Side-chain replacements in a nanobody against a bacterial YodC family protein

The target, a YodC family protein: MYTRENQFNVGDIVRLKSGGPDMTVQSVEKSSTGLAIDAPREFNGYYICQWFAGKKLEKGRFPEESLESVNK

The starting nanobody: QVQLVESGGGLVQPGGSLRLSCVASGFTDSIDISSETGWFRQAPGKEREGLSRIDNRDDGTTSYSDSVKGRFTISRDNAKNTVYLQMNSLKPEDTAVYYCARWEFDTTSEKDYDYWGQGTQVTVSS

Modelled complex:
Amino acid sequence: MYTRENQFNVGDIVRLKSGGPDMTVQSVEKSSTGLAIDAPREFNGYYICQWFAGKKLEKGRFPEESLESVNK
Amino acid sequence: QVQLVESGGGLVQPGGSLRLSCVASGFTDSIDISSETGWFRQAPGKEREGLSRIDNRDDGTTSYSDSVKGRFTISRDNAKNTVYLQMNSLKPEDTAVYYCARWEFDTTSEKDYDYWGQGTQVTVSS
Repeated sequence: MYTRENQFNVGDIVRLKSGGPDMTVQSVEKSSTGLAIDAPREFNGYYICQWFAGKKLEKGRFPEESLESVNK
Repeated sequence: QVQLVESGGGLVQPGGSLRLSCVASGFTDSIDISSETGWFRQAPGKEREGLSRIDNRDDGTTSYSDSVKGRFTISRDNAKNTVYLQMNSLKPEDTAVYYCARWEFDTTSEKDYDYWGQGTQVTVSS
């Protein structure tokens, strides 16, 4: 078992597999792999995404498994 | 502005115990920024070394360096925005300034922590 690679990148358009609005990936979360200050940091399985709820900009934290790409 | 403040240091005899606290304040988004908190120490003339870390995700993953494993326990109380380091079986070699640091998982920096505390002195001596 090895560290997973992120499927989506900052700027990609995604949505929840269960429905809801298109969202923009704002950041790809990374967590440290060790105790040293400069230990490598790797994708931890989560994204921060932004979307509009009406005129209000919302953001949330989503596991990769809940998201799908919004592509033609 | 975000601040981390350590407390609980002091003078203790070998074999003794101390509990350090790291209180976080000043978050404008006081909700849900996923992060890690780590404890570090620096003895005079030595480089700062990592001792333990805990994330604030629901699983609360922890890790420890070999030098402290079994003697130190990291824990958190999210309601108080506080991370603790329980230090048992202290040895003179544990004498150092102890720091907490916080890494936010959405940061773009990959080489340092986002926030550092000021440090608290722990001295283990007869």

The site combines target strand residues, among them Glu29, Lys30, Ser32, Arg41 and Arg61, with a loop bearing Leu35 and Ile37. At the start, nanobody Phe40, Arg48, Tyr113 and Trp116 gather around target Ile37, while CDR3 hydrogen-bonds to the backbone of target Lys30. Numbering is sequential along each chain, not by antibody convention. Structures and outcomes alike are computed, with nothing measured in the laboratory.

Design 1. With p.Ser34Arg + p.Ser109Arg, the nanobody is predicted to bind about as strongly as the start. In CDR1, Arg34 forms a salt bridge with target Glu29, which serine only grazed; in CDR3, Arg109 finds no lasting partner. The pose shifts and the backbone hydrogen bonds to target Lys30 disappear, perhaps cancelling the gain. The start remains the working design.

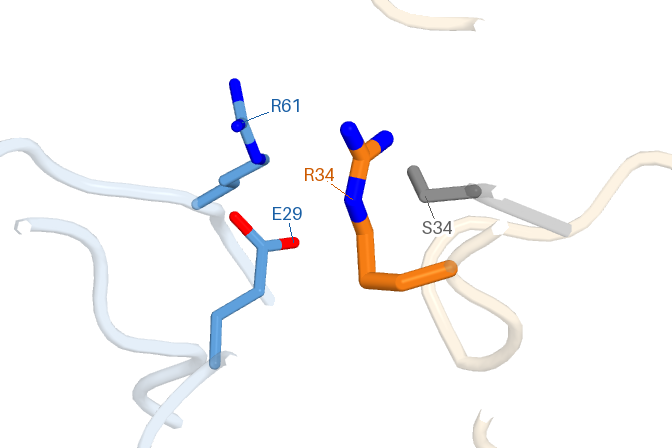
Shown is p.Ser34Arg with target Glu29 and Arg61, the old binder overlaid on the new pose (old side chain gray, new orange, target blue). Only one of the repeated predictions is pictured each time, with dashes for its possible hydrogen bonds; the discussion ignores those that don't recur across predictions.

Design 2. With p.Asp112Gln in place, predicted binding rises. This CDR3 aspartate reached target Arg41 through its backbone; the longer, neutral glutamine both hydrogen-bonds to the arginine and lies against it. The nanobody resettles, bringing its Ile31 onto target Gly60 and Arg61 and pairing its Asp32 with target Lys59. This becomes the working design.

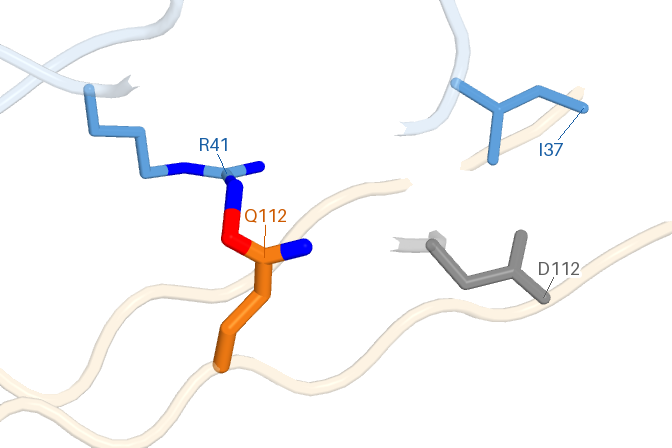
Target Ile37 and Arg41 appear with p.Asp112Gln, the old binder overlaid on the new pose.

Design 3. Computed against the working design, p.Asp32Lys + p.Thr107Asn is unfavorable for binding. In CDR1, Asp32 bonded to target Gln26 and Lys59; in CDR3, Thr107 hydrogen-bonded to target Ser27 and leaned on Glu29. Neither replacement holds a contact. Repulsion from target Lys59 is plausible, though the two effects cannot be separated.

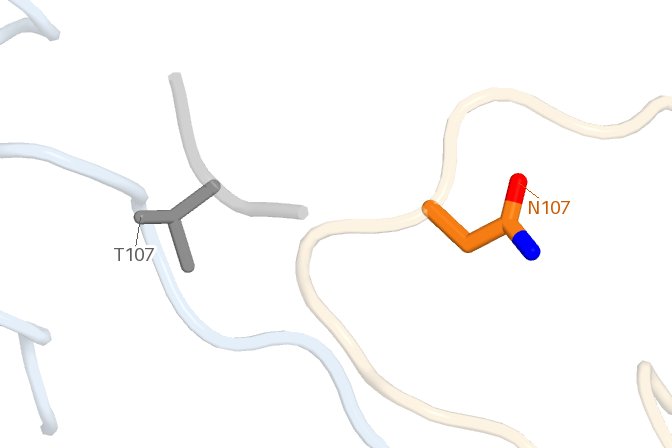
Here p.Thr107Asn appears with the old binder overlaid on the new pose and no target residue near enough to draw.

Design 4. The p.Ser34Arg + p.Thr107Trp pair severely compromises predicted affinity. Arg34 still meets target Glu29 but lacks serine's hydrogen bond to the Lys30 backbone. Trp107 spreads across target Ser27, Val28 and Glu29 without threonine's bond to Ser27. Added bulk seems a poor substitute for polar contacts along this strand.

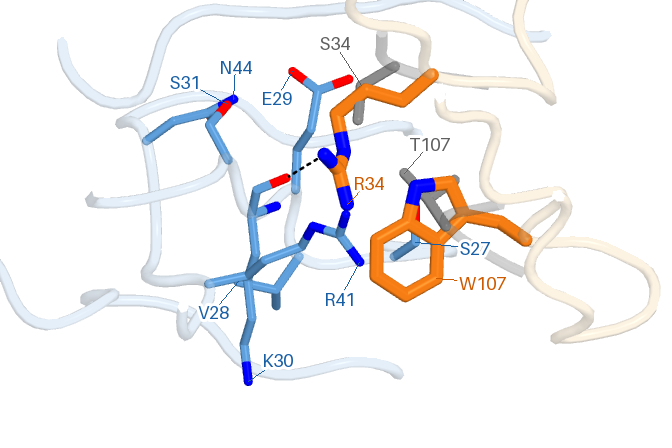
Target Ser27 through Ser31, Arg41 and Asn44 accompany p.Ser34Arg + p.Thr107Trp.

Design 5. The p.Trp103Glu nanobody is predicted to bind far more weakly than the working design. Trp103, in CDR3, rested against target Arg41. An acid might look a natural partner for that arginine, but no reliable pose emerges, so the new contacts cannot be read. The position probably needs a ring's broad surface.

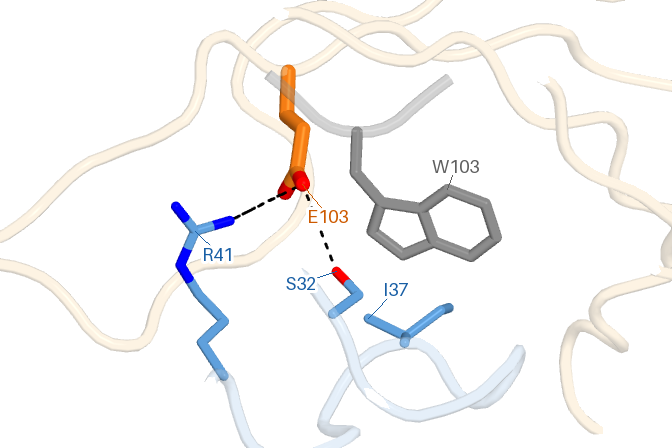
Shown is p.Trp103Glu with target Ser32, Ile37 and Arg41.

Design 6. With p.Ser34Trp + p.Trp103Tyr in place, predicted binding stays about level. Tyr103 preserves the aromatic contact with target Arg41. In a shifted pose, residue 34 leaves target Glu29 and Lys30 to cover Ile48 and Lys59 through Arg61, a stretch that nanobody Ile31 vacates. One hydrophobic group apparently stands in for another, and neither replacement is kept.

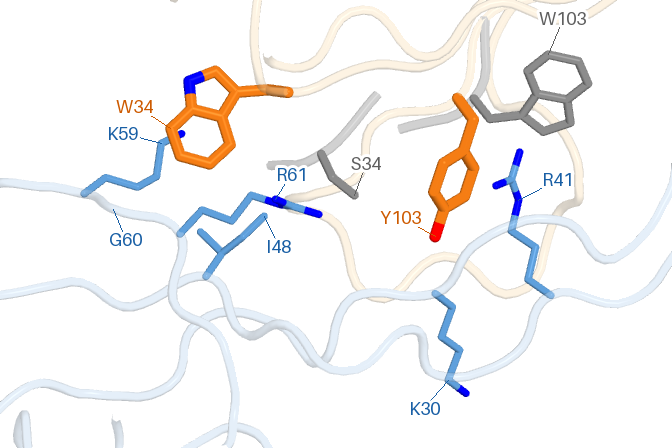
Target Lys30, Arg41, Ile48 and Lys59 through Arg61 accompany p.Ser34Trp + p.Trp103Tyr, the old binder overlaid on the new pose.

Design 7. The computed effect of p.Phe105Pro + p.Glu110Arg on binding is strongly negative. Phe105 lay against target Lys30, whereas proline only brushes Glu29. Glu110 had no stable partner, and its successor hardly reaches target Arg41. Nanobody Ser34 and Thr107 also lose hydrogen bonds, so proline may distort CDR3 as well as removing a ring.

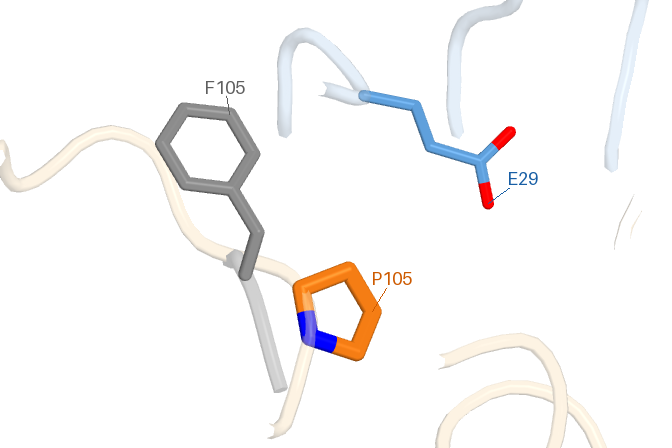
Here p.Phe105Pro appears beside target Glu29.

Design 8. The p.Glu36Ser + p.Arg57Leu pair lowers predicted affinity. Glu36, in CDR1, hydrogen-bonded to target Ser31 and Ser32, which serine seems too short to reach. In CDR2, Arg57 lay against target Arg61 despite their shared charge; leucine removes that repulsion but also most of the contact.

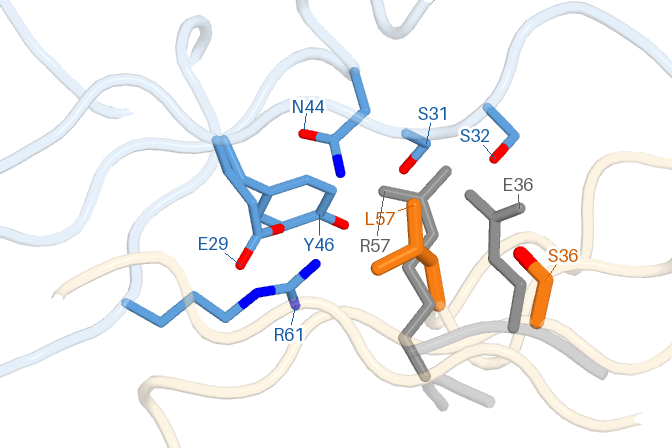
Target Glu29, Ser31, Ser32, Asn44, Tyr46 and Arg61 accompany p.Glu36Ser + p.Arg57Leu.

Design 9. Carrying p.Glu36Tyr + p.Asp55Tyr, the nanobody is expected to bind about as strongly as the working design. Tyr36 retains the hydrogen bond to the target Ser32 backbone. In CDR2, Tyr55 bonds to target Glu29, where aspartate merely skimmed Ser31. Contacts lost by nanobody Ser34 and Trp103 may offset this, and the pair is set aside.

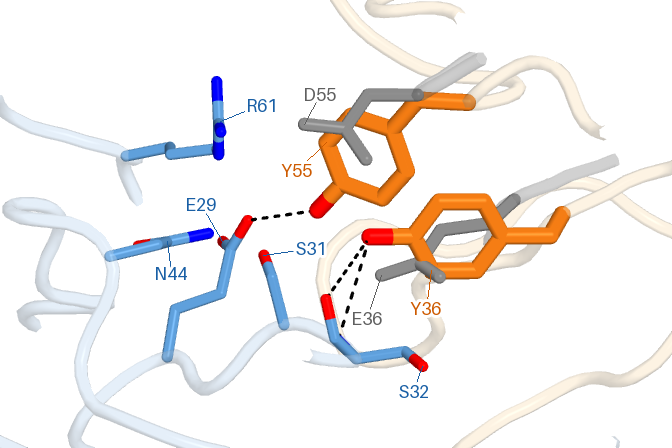
Shown is p.Glu36Tyr + p.Asp55Tyr with target Glu29, Ser31, Ser32, Asn44 and Arg61.

Design 10. With p.Arg53Lys in place, predicted binding falls. This CDR2 lysine keeps arginine's contact with target Leu35 and even adds hydrogen bonds to Ser32. However, the pose moves and nanobody Ile31 comes off target Lys59 through Arg61, a distant loss that probably outweighs the local gain.

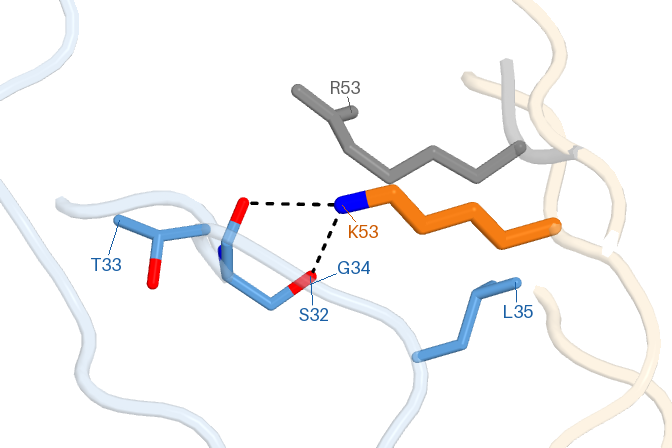
Target Ser32, Thr33, Gly34 and Leu35 appear with p.Arg53Lys.

Design 11. Computed against the working design, p.Ser34Val + p.Thr108Arg is strongly favorable for binding. Val34 stays against target Glu29 without serine's bond to Lys30. In CDR3, Arg108 gives up threonine's bond to target Gln26 and sits near the like-charged Lys59. These contacts do not explain the gain, though new links from nanobody Glu36 to target Arg41 and nanobody Arg53 to target Ser32 may contribute. Both replacements are carried forward.

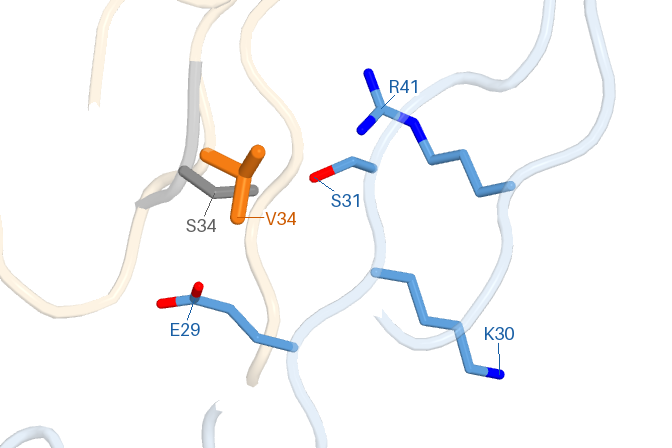
Shown is p.Ser34Val with target Glu29, Lys30, Ser31 and Arg41.

Design 12. The p.Val34Thr + p.Arg57His pair sharply reduces predicted affinity. Threonine, similar to valine in shape but more polar, still touches target Glu29. His57 stays against target Arg61 but lacks the salt bridge to Glu29 that Arg57 makes in the working design. Either the lost charge or the added hydroxyl could be responsible.

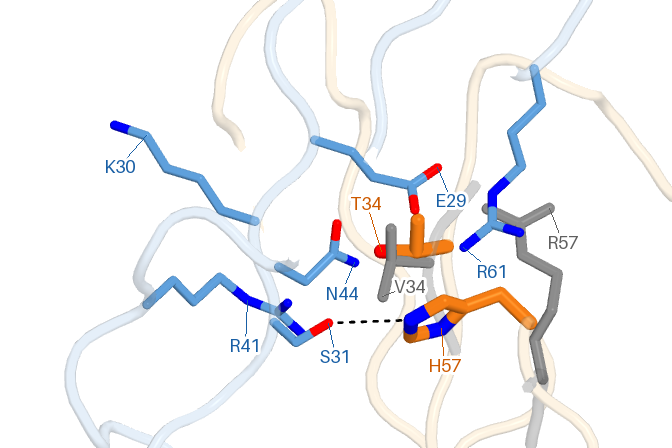
Target Glu29, Lys30, Ser31, Arg41, Asn44 and Arg61 accompany p.Val34Thr + p.Arg57His.

Design 13. The p.Trp103Phe + p.Asp114Ser nanobody is predicted to bind more strongly than the working design. Both original CDR3 residues were by now touching target Ile37. Phenylalanine maintains that contact, serine withdraws, and nanobody Glu36 regains a hydrogen bond to target Ser32. A compact ring, or one less charge beside the nonpolar isoleucine, may help. Both replacements join the working design.

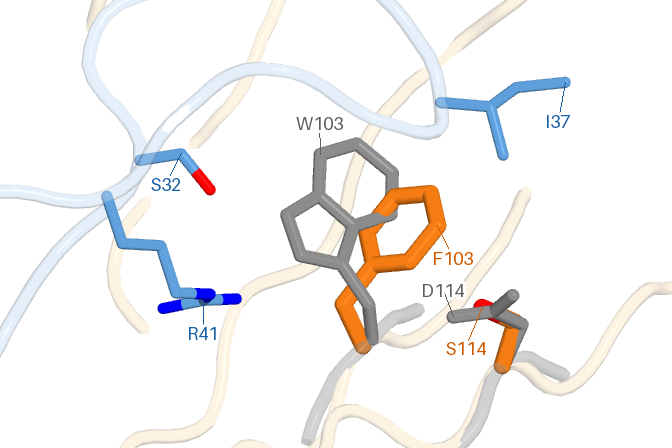
Here p.Trp103Phe + p.Asp114Ser appears with target Ser32, Ile37 and Arg41.

Design 14. With p.Phe103Trp + p.Gln112Asp restoring two starting residues, predicted binding falls. Trp103 adds a hydrogen bond to the target Ile37 backbone, and Asp112 trades glutamine's bonds to target Ile37 and Arg41 for a salt bridge with Arg41. Attractive as that looks, nanobody Arg53 loses its hold on target Ser32 and Ala36. The result agrees with design 2 in favoring glutamine, without isolating it.

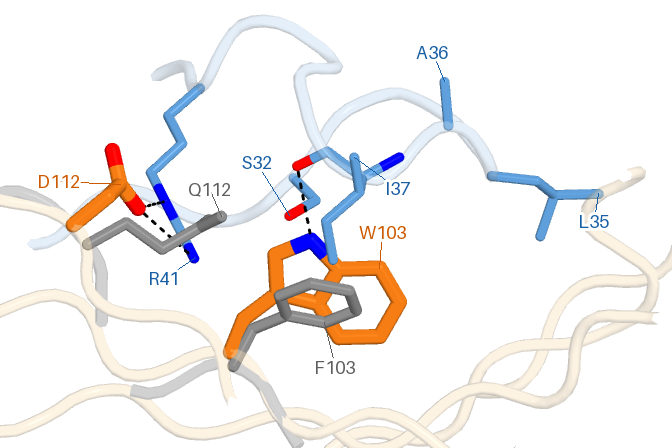
Target Ser32, Leu35, Ala36, Ile37 and Arg41 accompany p.Phe103Trp + p.Gln112Asp.

Design 15. For p.Arg53His + p.Arg57Asp, the computed effect on binding is negative. His53 rests on target Leu35 in place of arginine's hydrogen bonds to Ser32 and Ala36. Asp57 forfeits the bridge to target Glu29 and scarcely meets Arg61, despite their opposite charges. Reach appears to matter in CDR2.

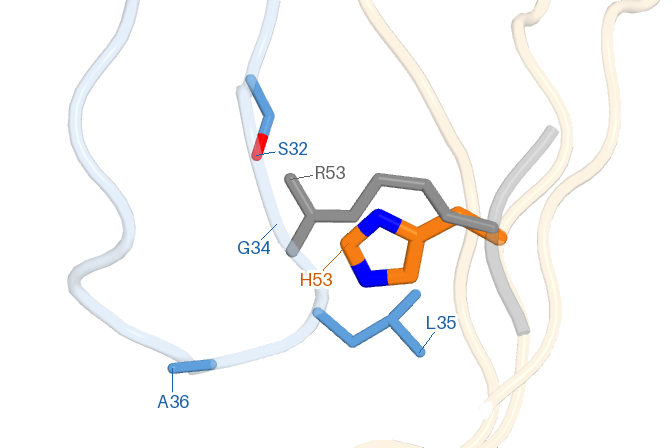
Shown is p.Arg53His with target Ser32, Gly34, Leu35 and Ala36.

Design 16. The p.Ile31Leu + p.Phe105Ile pair greatly weakens predicted affinity. Ile31, in CDR1, covered target Ile48, Lys59, Gly60 and Arg61; leucine retains only Lys59 and Gly60. Ile105 touches target Arg41 but not Lys30, where the ring spanned both. Both positions remain hydrophobic, which suggests that shape is what counts.

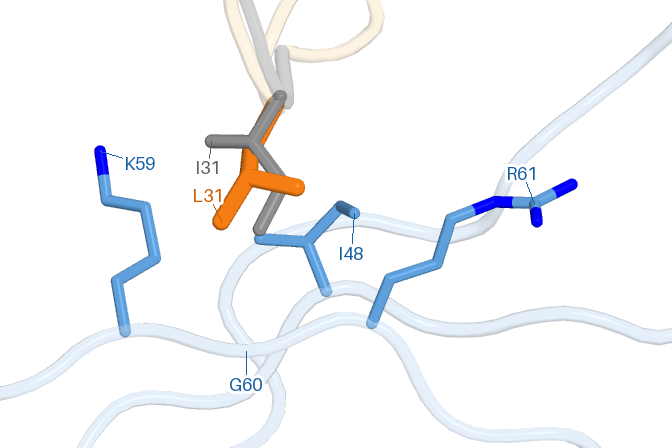
Target Ile48, Lys59, Gly60 and Arg61 appear with p.Ile31Leu.

Design 17. With p.Phe105Leu alone, the nanobody is predicted to bind more weakly than the working design. Leucine still meets target Lys30 and Arg41, but nanobody Phe103 and Gln112 lose contacts with target Ile37. The flat ring may fit those long basic side chains better while also bracing CDR3.

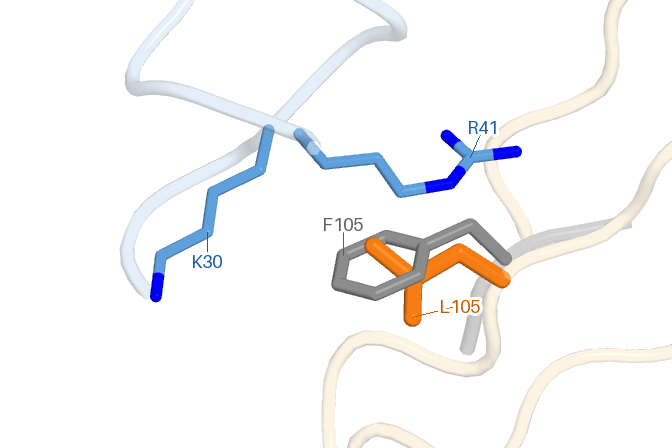
Here p.Phe105Leu appears beside target Lys30 and Arg41.

Design 18. With p.Thr107Ser + p.Arg108Thr in place, modelled binding drops. Thr108 leaves the like charge of target Lys59 and recovers its bond to Gln26, but nanobody Asp32 loses its own bond to that glutamine. Ser107 gives up the hydrogen bond to target Ser27 and close contact with Glu29. Threonine's methyl at 107 may both pack and orient the hydroxyl, although losing Arg108 could also matter.

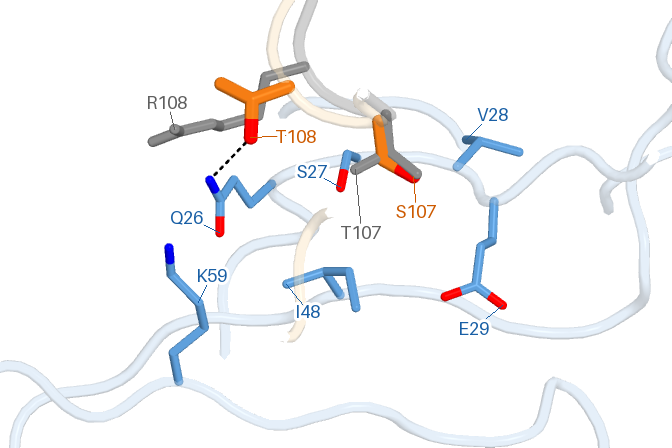
Target Gln26 through Glu29, Ile48 and Lys59 accompany p.Thr107Ser + p.Arg108Thr.

The best overall is design 13, which carries p.Ser34Val + p.Trp103Phe + p.Thr108Arg + p.Asp112Gln + p.Asp114Ser. It is predicted to bind far better than the start, with a confidently modelled interface.

Its sequence: QVQLVESGGGLVQPGGSLRLSCVASGFTDSIDIVSETGWFRQAPGKEREGLSRIDNRDDGTTSYSDSVKGRFTISRDNAKNTVYLQMNSLKPEDTAVYYCARFEFDTRSEKQYSYWGQGTQVTVSS

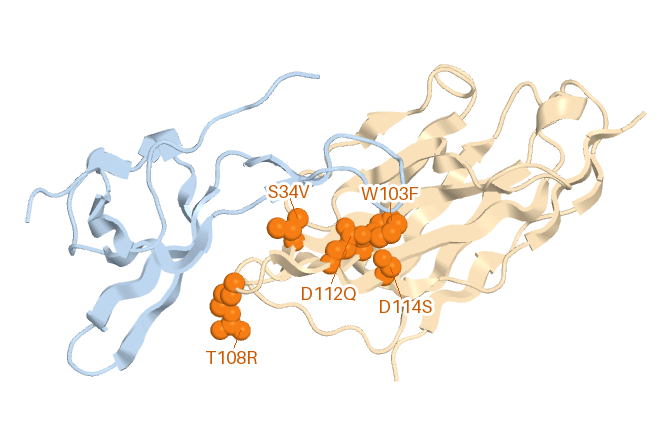
The whole final complex has the target in pale blue and the nanobody in pale orange, with side chains that differ from the start as orange spheres.

The predictions favor closely fitted nonpolar contacts: nanobody Ile31 over target Ile48 and Lys59 through Arg61; nanobody Phe40, Phe103 and Trp116 around target Ile37; and nanobody Phe105 across target Lys30 and Arg41. Position 103 accepts several aromatic rings, while 105 fares best with phenylalanine.

Around these, they favor polar side chains that reach their partners: Gln112 to target Ile37 and Arg41, Glu36 and Arg53 to target Ser32, Arg57 to target Glu29, Asp32 to target Lys59, and Thr107 to target Ser27. Val34 and Arg108 are supported as a pair, as are Phe103 and Ser114; only positions 53, 103, 105 and 112 are tested singly.

The predictions argue against an acid at 103, an aliphatic residue at 105, shorter side chains for the CDR2 arginines, and choosing any residue for its charge alone. Even a conservative replacement can lower predicted binding here, often with contacts lost elsewhere in the interface.